The binder covers a surface of the glycerol uptake operon antiterminator regulatory protein made mostly of loops and strands, where aromatic and aliphatic side chains lie among charged ones. All structures here are generated by a model, and all effects on binding are predicted from them rather than measured.

Target sequence: MDMQTILKTNPVIAATEQDRLGEAMVSRACAILLMYGKLTKLMEEAETIRQSSKPIFLHTDLMNGLSNDKEAFRFLSTYIQPTGIVTTKGPMIRAAKKEGMLTIQRVFLIDSTSLTTTIKNVLENQPDAIEIMPGIAPSIISYIKEHLSQPIILGGLIWNMEQVNEALKSGADAVSLSKSEMWNHMTV

Starting minibinder, 65 residues: MSIAEKAKKVIKALKSGDTEEALKIFRSLYYEIESDPELKADFREFFFFNDEDFDKFMDKYEKSQ

The two are predicted to dock like this:
């Protein structure tokens, strides 16, 4: 299954902590972004993750106990079997792709320098999607799409459906958000 | 202006619909957090806070200072 197919079912991604994984799994969100947590807790949830019909992406940068290196990603692909990973780190995108996981590169677009660097890094690393933060200025999406072809996820500081609708109208392919009340809403 | 004051002002600007002001303050806040490993650890989930989570976090953070 590719990123475009995943995002077409509902353009809302449930960004959540490990203790709310069950709530996210039964929601209408198209995928789950499992943020931070502990490696030991991840192992306790491994069977649940492997058997999930809803795609699950692990945000590896902030997971306690997990090294961000090639062997850690081999561990994840072997024993946890997530759909993919989310990371800010270019080398980790390449490592995850070698293990057959989907990749979301998270980027912070806060000035013109970060924009230029982001375009260059995405072209080098070839992630399967890009998550742009913060989600409070969706107008940048059209510019990014002029330079890059990956699906665009807008995330960070998204609290209401007006923000979601504006992001999608501006060209975002999906929105990631942690307000669980919004995981079950349809867009528009 | 303190980190706490900047974070609150970003939230206030967002609630009032002043996206340009929110981005201006957010940029300053982001660079301060990114440059300090201890702040980075304390604020690592800032981007995914909803308004209730943010209020709870800021109350807890300010009490610990």
């Amino acid at each position: 299954m590719d990123m475009q197919t995943i995002l077409k079912t509902n353009p809302v991604i449930a960004a959540t902590e490990q203790d709310r994984l069950g709530e996210a799994m039964v929601s209408r969100a198209c995928a789950i972004l499992l943020m931070y947590g502990k490696l030991t807790k991840l192992m306790e949830e491994a069977e649940t993750i492997r058997q999930s019909s809803k795609p699950i992406f692990l945000h590896t940068d902030l997971m306690n106990g997990l090294s961000n290196d090639k062997e850690a990603f081999r561990f994840l692909s072997t024993y946890i079997q997530p759909t993919g990973i989310v990371t800010t780190k270019g080398p980790m995108i390449r490592a995850a792709k070698k293990e057959g996981m989907l990749t979301i590169q998270r980027v912070f677009l806060i000035d013109s320098t970060s924009l230029t660097t982001t375009i260059k890094n995405v072209l080098e690393n070839q992630p399967d999607a890009i998550e742009i933060m913060p989600g409070i200025a969706p107008s940048i999406i059209s510019y990014i799409k002029e330079h890059l072809s990956q699906p665009i996820i807008l995330g960070g500081l998204i609290w209401n459906m007006e923000q979601v609708n504006e992001a999608l109208k501006s060209g975002a392919d999906a929105v990631s958000l942690s307000k669980s009340e919004m995981w079950n809403h349809m867009t528009v | 202006m303190s980190i706490a004051e900047k974070a609150k002002k970003v939230i206030k600007a967002l609630k009032s619909g002043d996206t340009e002001e929110a981005l201006k303050i957010f940029r300053s806040l982001y660079y301060e957090i990114e440059s300090d490993p201890e702040l980075k650890a304390d604020f690592r989930e800032f981007f995914f806070f909803n308004d209730e989570d943010f209020d709870k976090f800021m109350d807890k953070y300010e009490k610990s200072q």

Step 1 puts valine in place of binder Ile11, lysine in place of Tyr31, serine in place of Phe48 and glycine in place of Asp51, one in each helix. The starting design cannot be placed reliably on the target, so its contacts are unknown. When these mutations are introduced, the predicted complex is weaker. Its placement stays uncertain, offering no explanation.

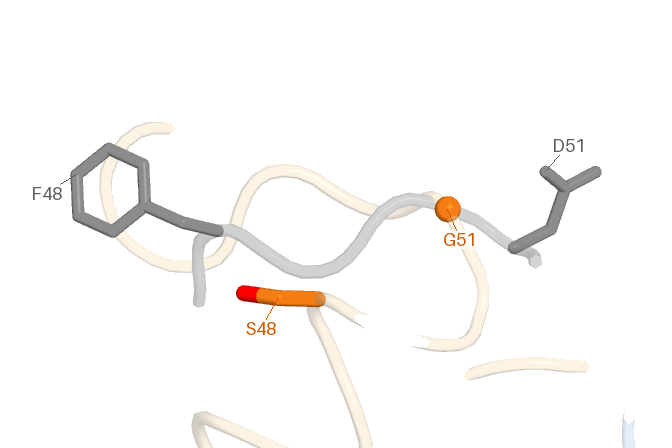
Serine in place of Phe48 and glycine in place of Asp51, with the old binder laid onto the new pose, old side chains gray and new ones orange; target residues, otherwise blue, are too distant to appear. Throughout, dashed lines are the polar contacts of just the one model drawn; only those that persist from model to model count as bonds in the text.

Step 2 puts leucine in place of Phe49, a binder loop residue whose contacts are likewise unknown. With leucine, the binder is predicted to hold the target more firmly, and the mutation is kept. The backbone of Leu49 hydrogen-bonds to target Trp159, so the smaller side chain may help indirectly, by letting the loop settle.

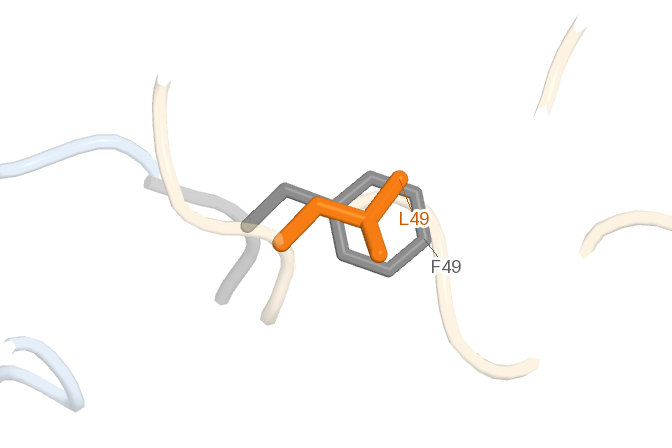
Leucine in place of Phe49, with no target residue near enough to draw.

Step 3 puts aspartate in place of Arg44, leucine in place of Glu45 and serine in place of Phe48 in helix 3, with alanine in place of loop residue Asn50. Arg44 only grazes the target, Glu45 meets target Tyr36 near the like-charged Glu17, Phe48 lies against a patch including target Arg106, and Asn50 hydrogen-bonds to target Ser178 and Lys179. Predicted affinity after these mutations stands far above that of the best design so far, and all are kept. Asp44 forms a salt bridge with target Arg106 and a hydrogen bond with His59, despite the nearby Asp61. Ser48 also bonds to that arginine, and Leu45 rests on target Tyr36 and Leu62. Better charge matching probably contributes, though no mutation can be credited alone.

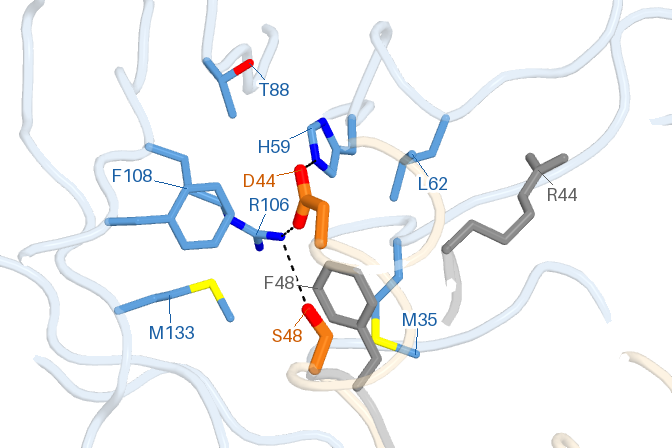
Serine in place of Phe48 and aspartate in place of Arg44, with target residues including His59, Arg106 and Phe108.

Step 4 puts valine in place of Phe57, a helix 4 residue that brushes target Tyr36. Carrying valine, the binder is impaired in predicted binding. Val57 makes no lasting target contact, and backbone hydrogen bonds to target Leu157 and Ser178 disappear, suggesting that the ring supports the binder's shape.

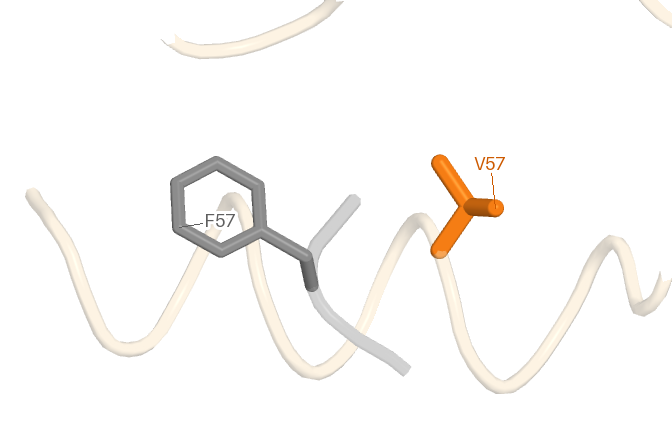
Valine in place of Phe57, with the old binder laid onto the new pose and no target residue within drawing range.

Step 5 puts phenylalanine in place of Tyr30, serine in place of Asp44, glutamine in place of Ala50 and glycine in place of Asp51. Tyr30 touches target Ile110, Ala50 meets target Ser178 and Lys179, and the aspartates pair with target Arg106 and Lys179, respectively. When these mutations are introduced, the modelled complex is much weaker. Ser44 still hydrogen-bonds to the arginine, but Gly51 loses contact. The missing salt bridges plausibly outweigh the contacts gained by Phe30 and Gln50.

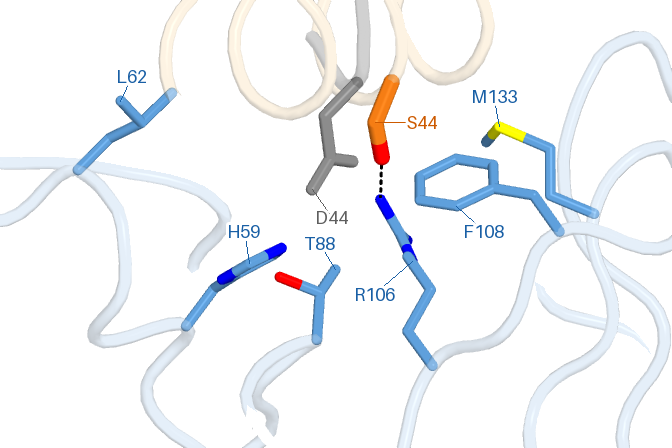
Serine in place of Asp44, with target residues including His59, Arg106 and Phe108.

Step 6 puts tyrosine in place of Phe43, which leans on target Phe108 from helix 3. With tyrosine, the binder is expected to hold the target less firmly. Tyr43 has no stable target contact, and binder Phe26 and Tyr30 meet Phe108 instead. The added hydroxyl may fit poorly in these nonpolar surroundings.

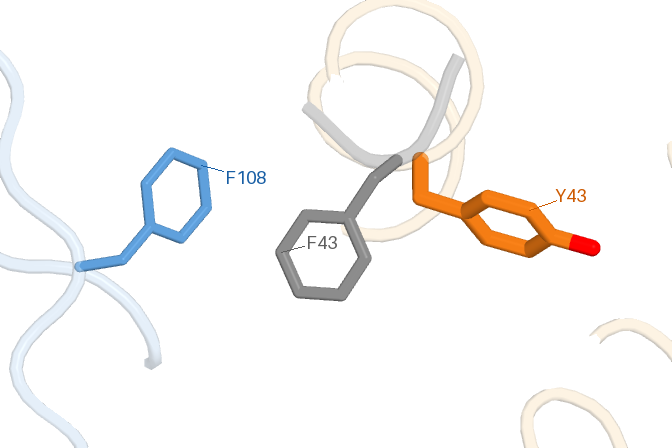
Tyrosine in place of Phe43, with target Phe108.

Step 7 puts valine in place of Ile11, phenylalanine in place of Tyr30, alanine in place of Leu39 and phenylalanine in place of Lys40. Ile11 touches target Trp159 and Tyr30 target Ile110, while the other two make no persistent contact. Computed affinity afterwards stands above that of the best design so far, and the set is carried forward. Val11 retains its contact, while Phe30, Phe40 and the unchanged binder Phe26 gather around target Phe108. Enclosing this ring among aromatic side chains may explain the gain.

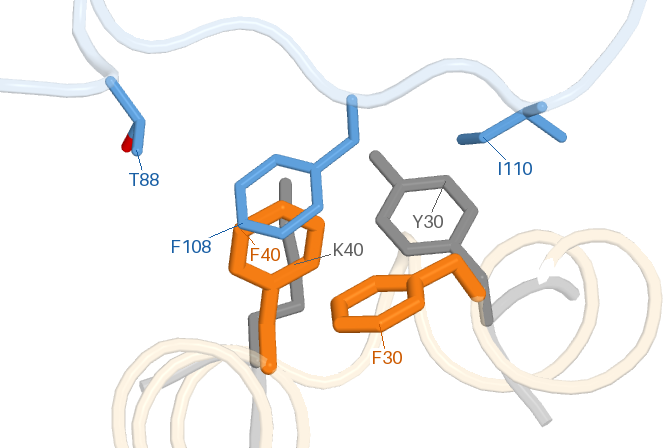
Phenylalanine in place of both Tyr30 and Lys40, with target Thr88, Phe108 and Ile110.

Step 8 puts serine in place of Leu14, which lies in helix 1 against target Ile136, Leu157 and Trp159. Carrying serine, the binder is predicted to bind less well. Ser14 hydrogen-bonds to the tryptophan but gives up the nonpolar packing, and binder Phe47 and Ser48 lose backbone hydrogen bonds to the target. The cost may lie partly in this wider disturbance.

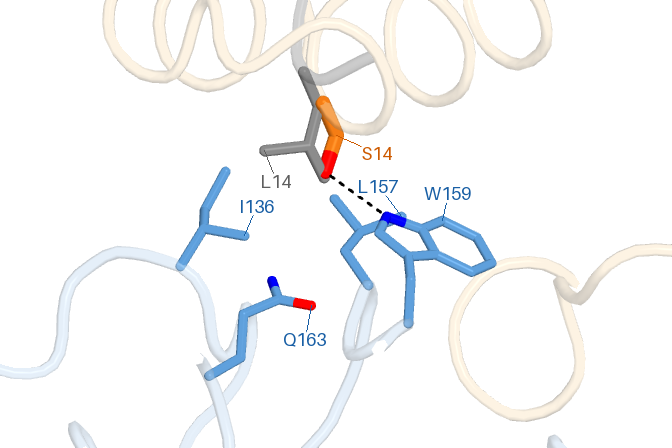
Serine in place of Leu14, with target Ile136, Leu157, Trp159 and Gln163.

Step 9 puts arginine in place of Leu14, valine in place of Leu23, asparagine in place of Phe40 and histidine in place of Glu52. The leucines cover the patch around target Ile136, Phe40 meets target Phe108, and Glu52 pairs with target Lys179. When these mutations are introduced, the predicted complex is far weaker. Arg14 and His52 hydrogen-bond to the target backbone, but Val23 leaves target Pro134 and Ala137, and Asn40 scarcely reaches the surface. The new polar contacts apparently cannot repay the lost packing and salt bridge.

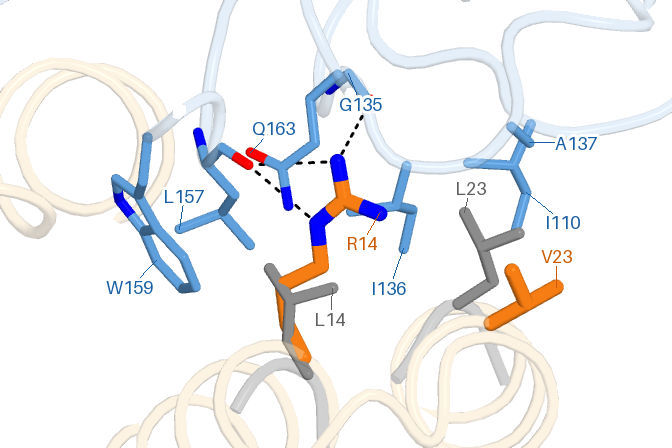
Arginine in place of Leu14 and valine in place of Leu23, with target residues including Ile110, Ile136 and Trp159.

Step 10 puts asparagine in place of Ala41, proline in place of Asp51 and glutamine in place of Phe54. Ala41 grazes target Leu62, Asp51 meets target Trp159 and pairs with Lys179, and Phe54 rests on target Leu157 and Trp159. With these mutations, the modelled binder holds the target more firmly, and all are kept. Asn41 settles against target Leu62 and Pro51 against Trp159 and Lys179, while Gln54 makes only glancing contact. Proline may steady the start of helix 4, offsetting the loss of salt bridges to the lysine, although its effect is not isolated.

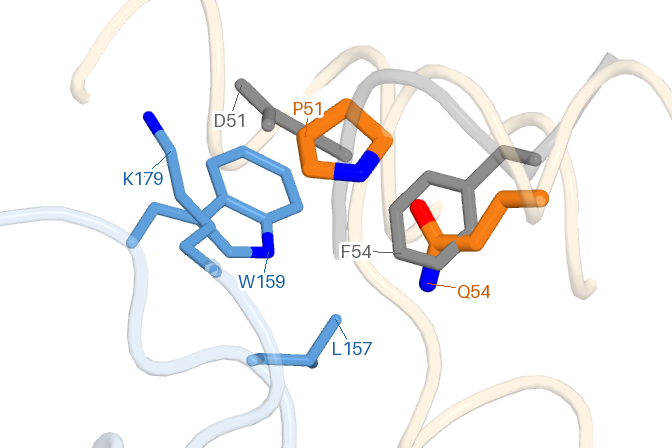
Proline in place of Asp51 and glutamine in place of Phe54, with target Leu157, Trp159 and Lys179.

Step 11 puts asparagine in place of Phe40, tyrosine in place of Leu45 and leucine in place of Phe47, all in helix 3. Phe40 touches target Thr88 and Phe108, Leu45 target Tyr36 and Leu62, and Phe47 target Leu157. Predicted affinity then stands far below that of the best design so far. Tyr45 gains a hydrogen bond to target Glu17 and Leu47 reaches target Phe108 and Met133, but Asn40 hardly makes contact. Removing either phenylalanine could be responsible.

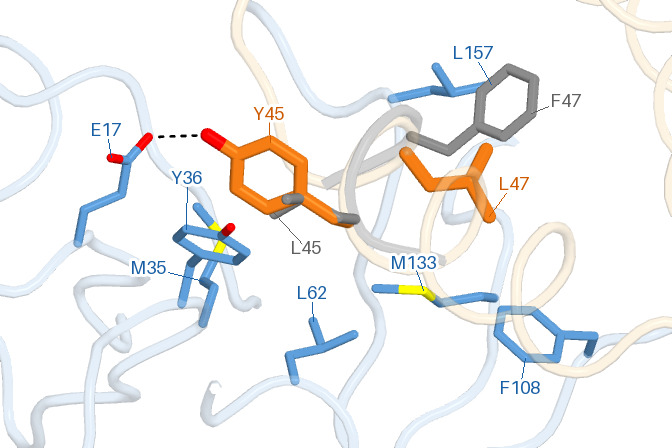
Leucine in place of Phe47 and tyrosine in place of Leu45, with target residues including Glu17, Tyr36, Phe108 and Leu157.

Step 12 puts glutamate in place of Leu14, threonine in place of Asn41 and leucine in place of Phe47. Leu14 and Phe47 both meet the patch around target Leu157, and Asn41 touches target Leu62. Carrying these mutations, the binder is greatly impaired in computed binding. Glu14 hydrogen-bonds to target Gln163 but leaves Leu157, Thr41 keeps its neighbour, and Leu47 sits much as in step 11. A charge against nonpolar surface, the loss of the Phe47 ring, or both may be the cause.

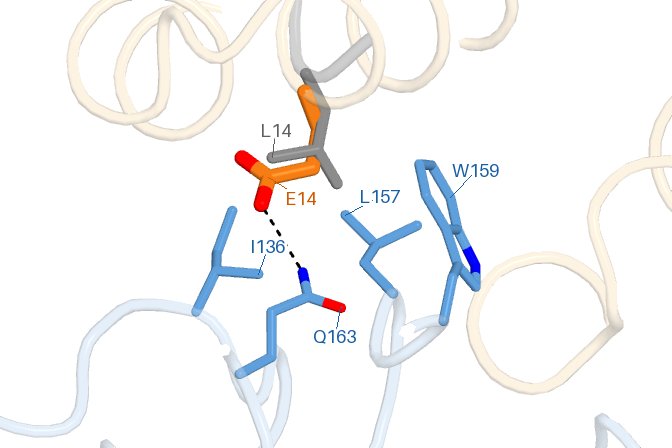
Glutamate in place of Leu14, with target Ile136, Leu157, Trp159 and Gln163.

Step 13 puts arginine in place of Gln54, which skims target Leu157 and Trp159 from helix 4. When arginine is introduced, the modelled complex is much weaker. Arg54 lies against the tryptophan and helix 2 gains hydrogen bonds, while binder Leu23 and Phe26 lose target Pro134 and Met133, respectively. The long, charged side chain may shift the binder, but the contacts do not clearly explain so large a drop.

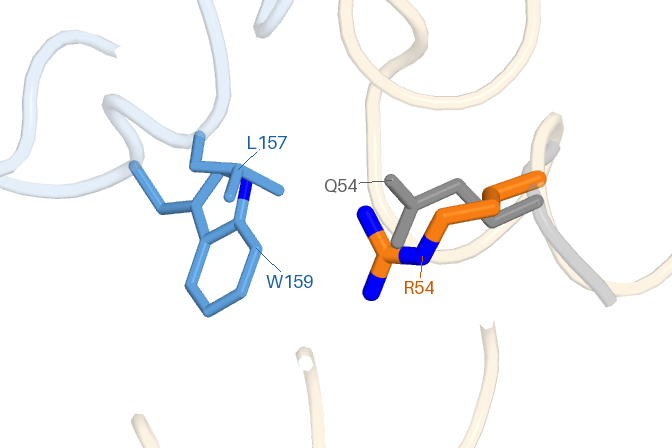
Arginine in place of Gln54, with target Leu157 and Trp159.

Step 14 puts aspartate in place of Thr19, histidine in place of Leu23, tyrosine in place of Phe26 and leucine in place of Phe30. These helix 2 residues cover target Phe108, Ile110, Met133, Pro134, Ile136 and Ala137. With these mutations, the binder is predicted to hold the target far less firmly. His23 gains a hydrogen bond to the target backbone, but Asp19 loses contact, Tyr26 leaves target Phe108 and Met133, and Leu30 leaves target Ile110. A more polar helix face probably suits this hydrophobic stretch poorly.

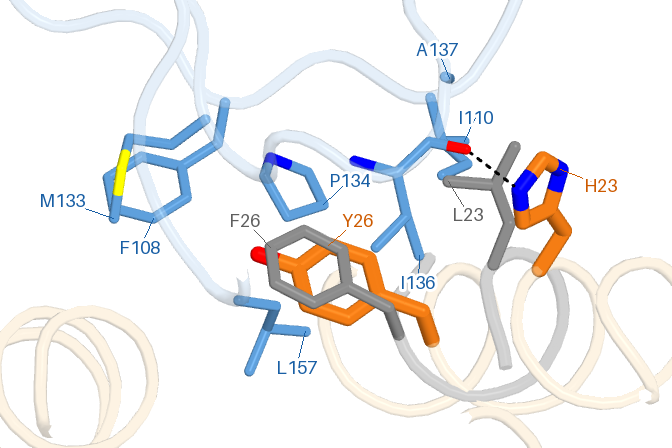
Tyrosine in place of Phe26 and histidine in place of Leu23, with target residues including Phe108, Ile110, Pro134 and Ile136.

Step 15 puts serine in place of Leu14, which still touches target Ile136, Leu157 and Trp159, now with the mutations of step 10 present. Predicted affinity stands about level with that of the best design so far, and leucine stays. Ser14 touches only the tryptophan, but the backbone hydrogen bonds lost in step 8 survive, suggesting that the cost of serine depends on the surrounding design.

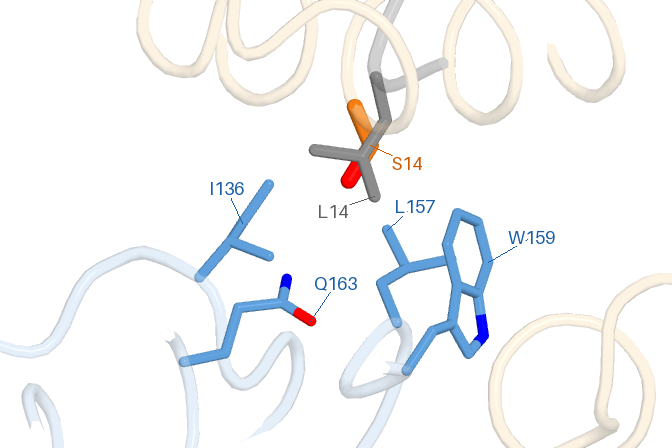
Serine in place of Leu14, with target Ile136, Leu157, Trp159 and Gln163.

The best design overall is that of step 10, which also carries the mutations of steps 2, 3 and 7. It has a confidently modelled interface and is predicted to bind far better than the starting design.

Final sequence: MSIAEKAKKVVKALKSGDTEEALKIFRSLFYEIESDPEAFNDFDLFFSLAPEDQDKFMDKYEKSQ

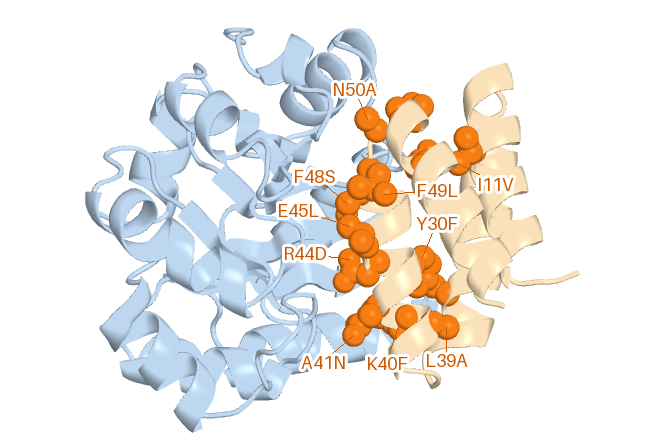
The whole final complex, with the target pale blue, the binder pale orange and side chains that differ from the start as orange spheres.

The predictions favor a broad nonpolar face with a polar anchor. Phenylalanines at binder positions 26, 30 and 40 surround target Phe108, leucines at 14 and 23 cover the patch around target Ile136, and leucine at 45 meets target Tyr36 and Leu62. The anchor is an aspartate at 44, facing target His59 and Arg106, with a small hydrogen-bonding side chain at 48. The backbone of binder Phe47, Ser48 and Ala50 bonds to target Leu157 and Ser178, and binder Pro51 rests on target Trp159 and Lys179. Most of these preferences are inferred from grouped mutations.

Single mutations favor phenylalanine at binder positions 43 and 57 and leucine at 49, and argue strongly against arginine at 54, so even residues with little target contact matter. The predictions also disfavor combinations that put a charge at 14, remove the one at 44, replace the rings at 40 or 47, or make the contact face of helix 2 more polar, even when new hydrogen bonds form.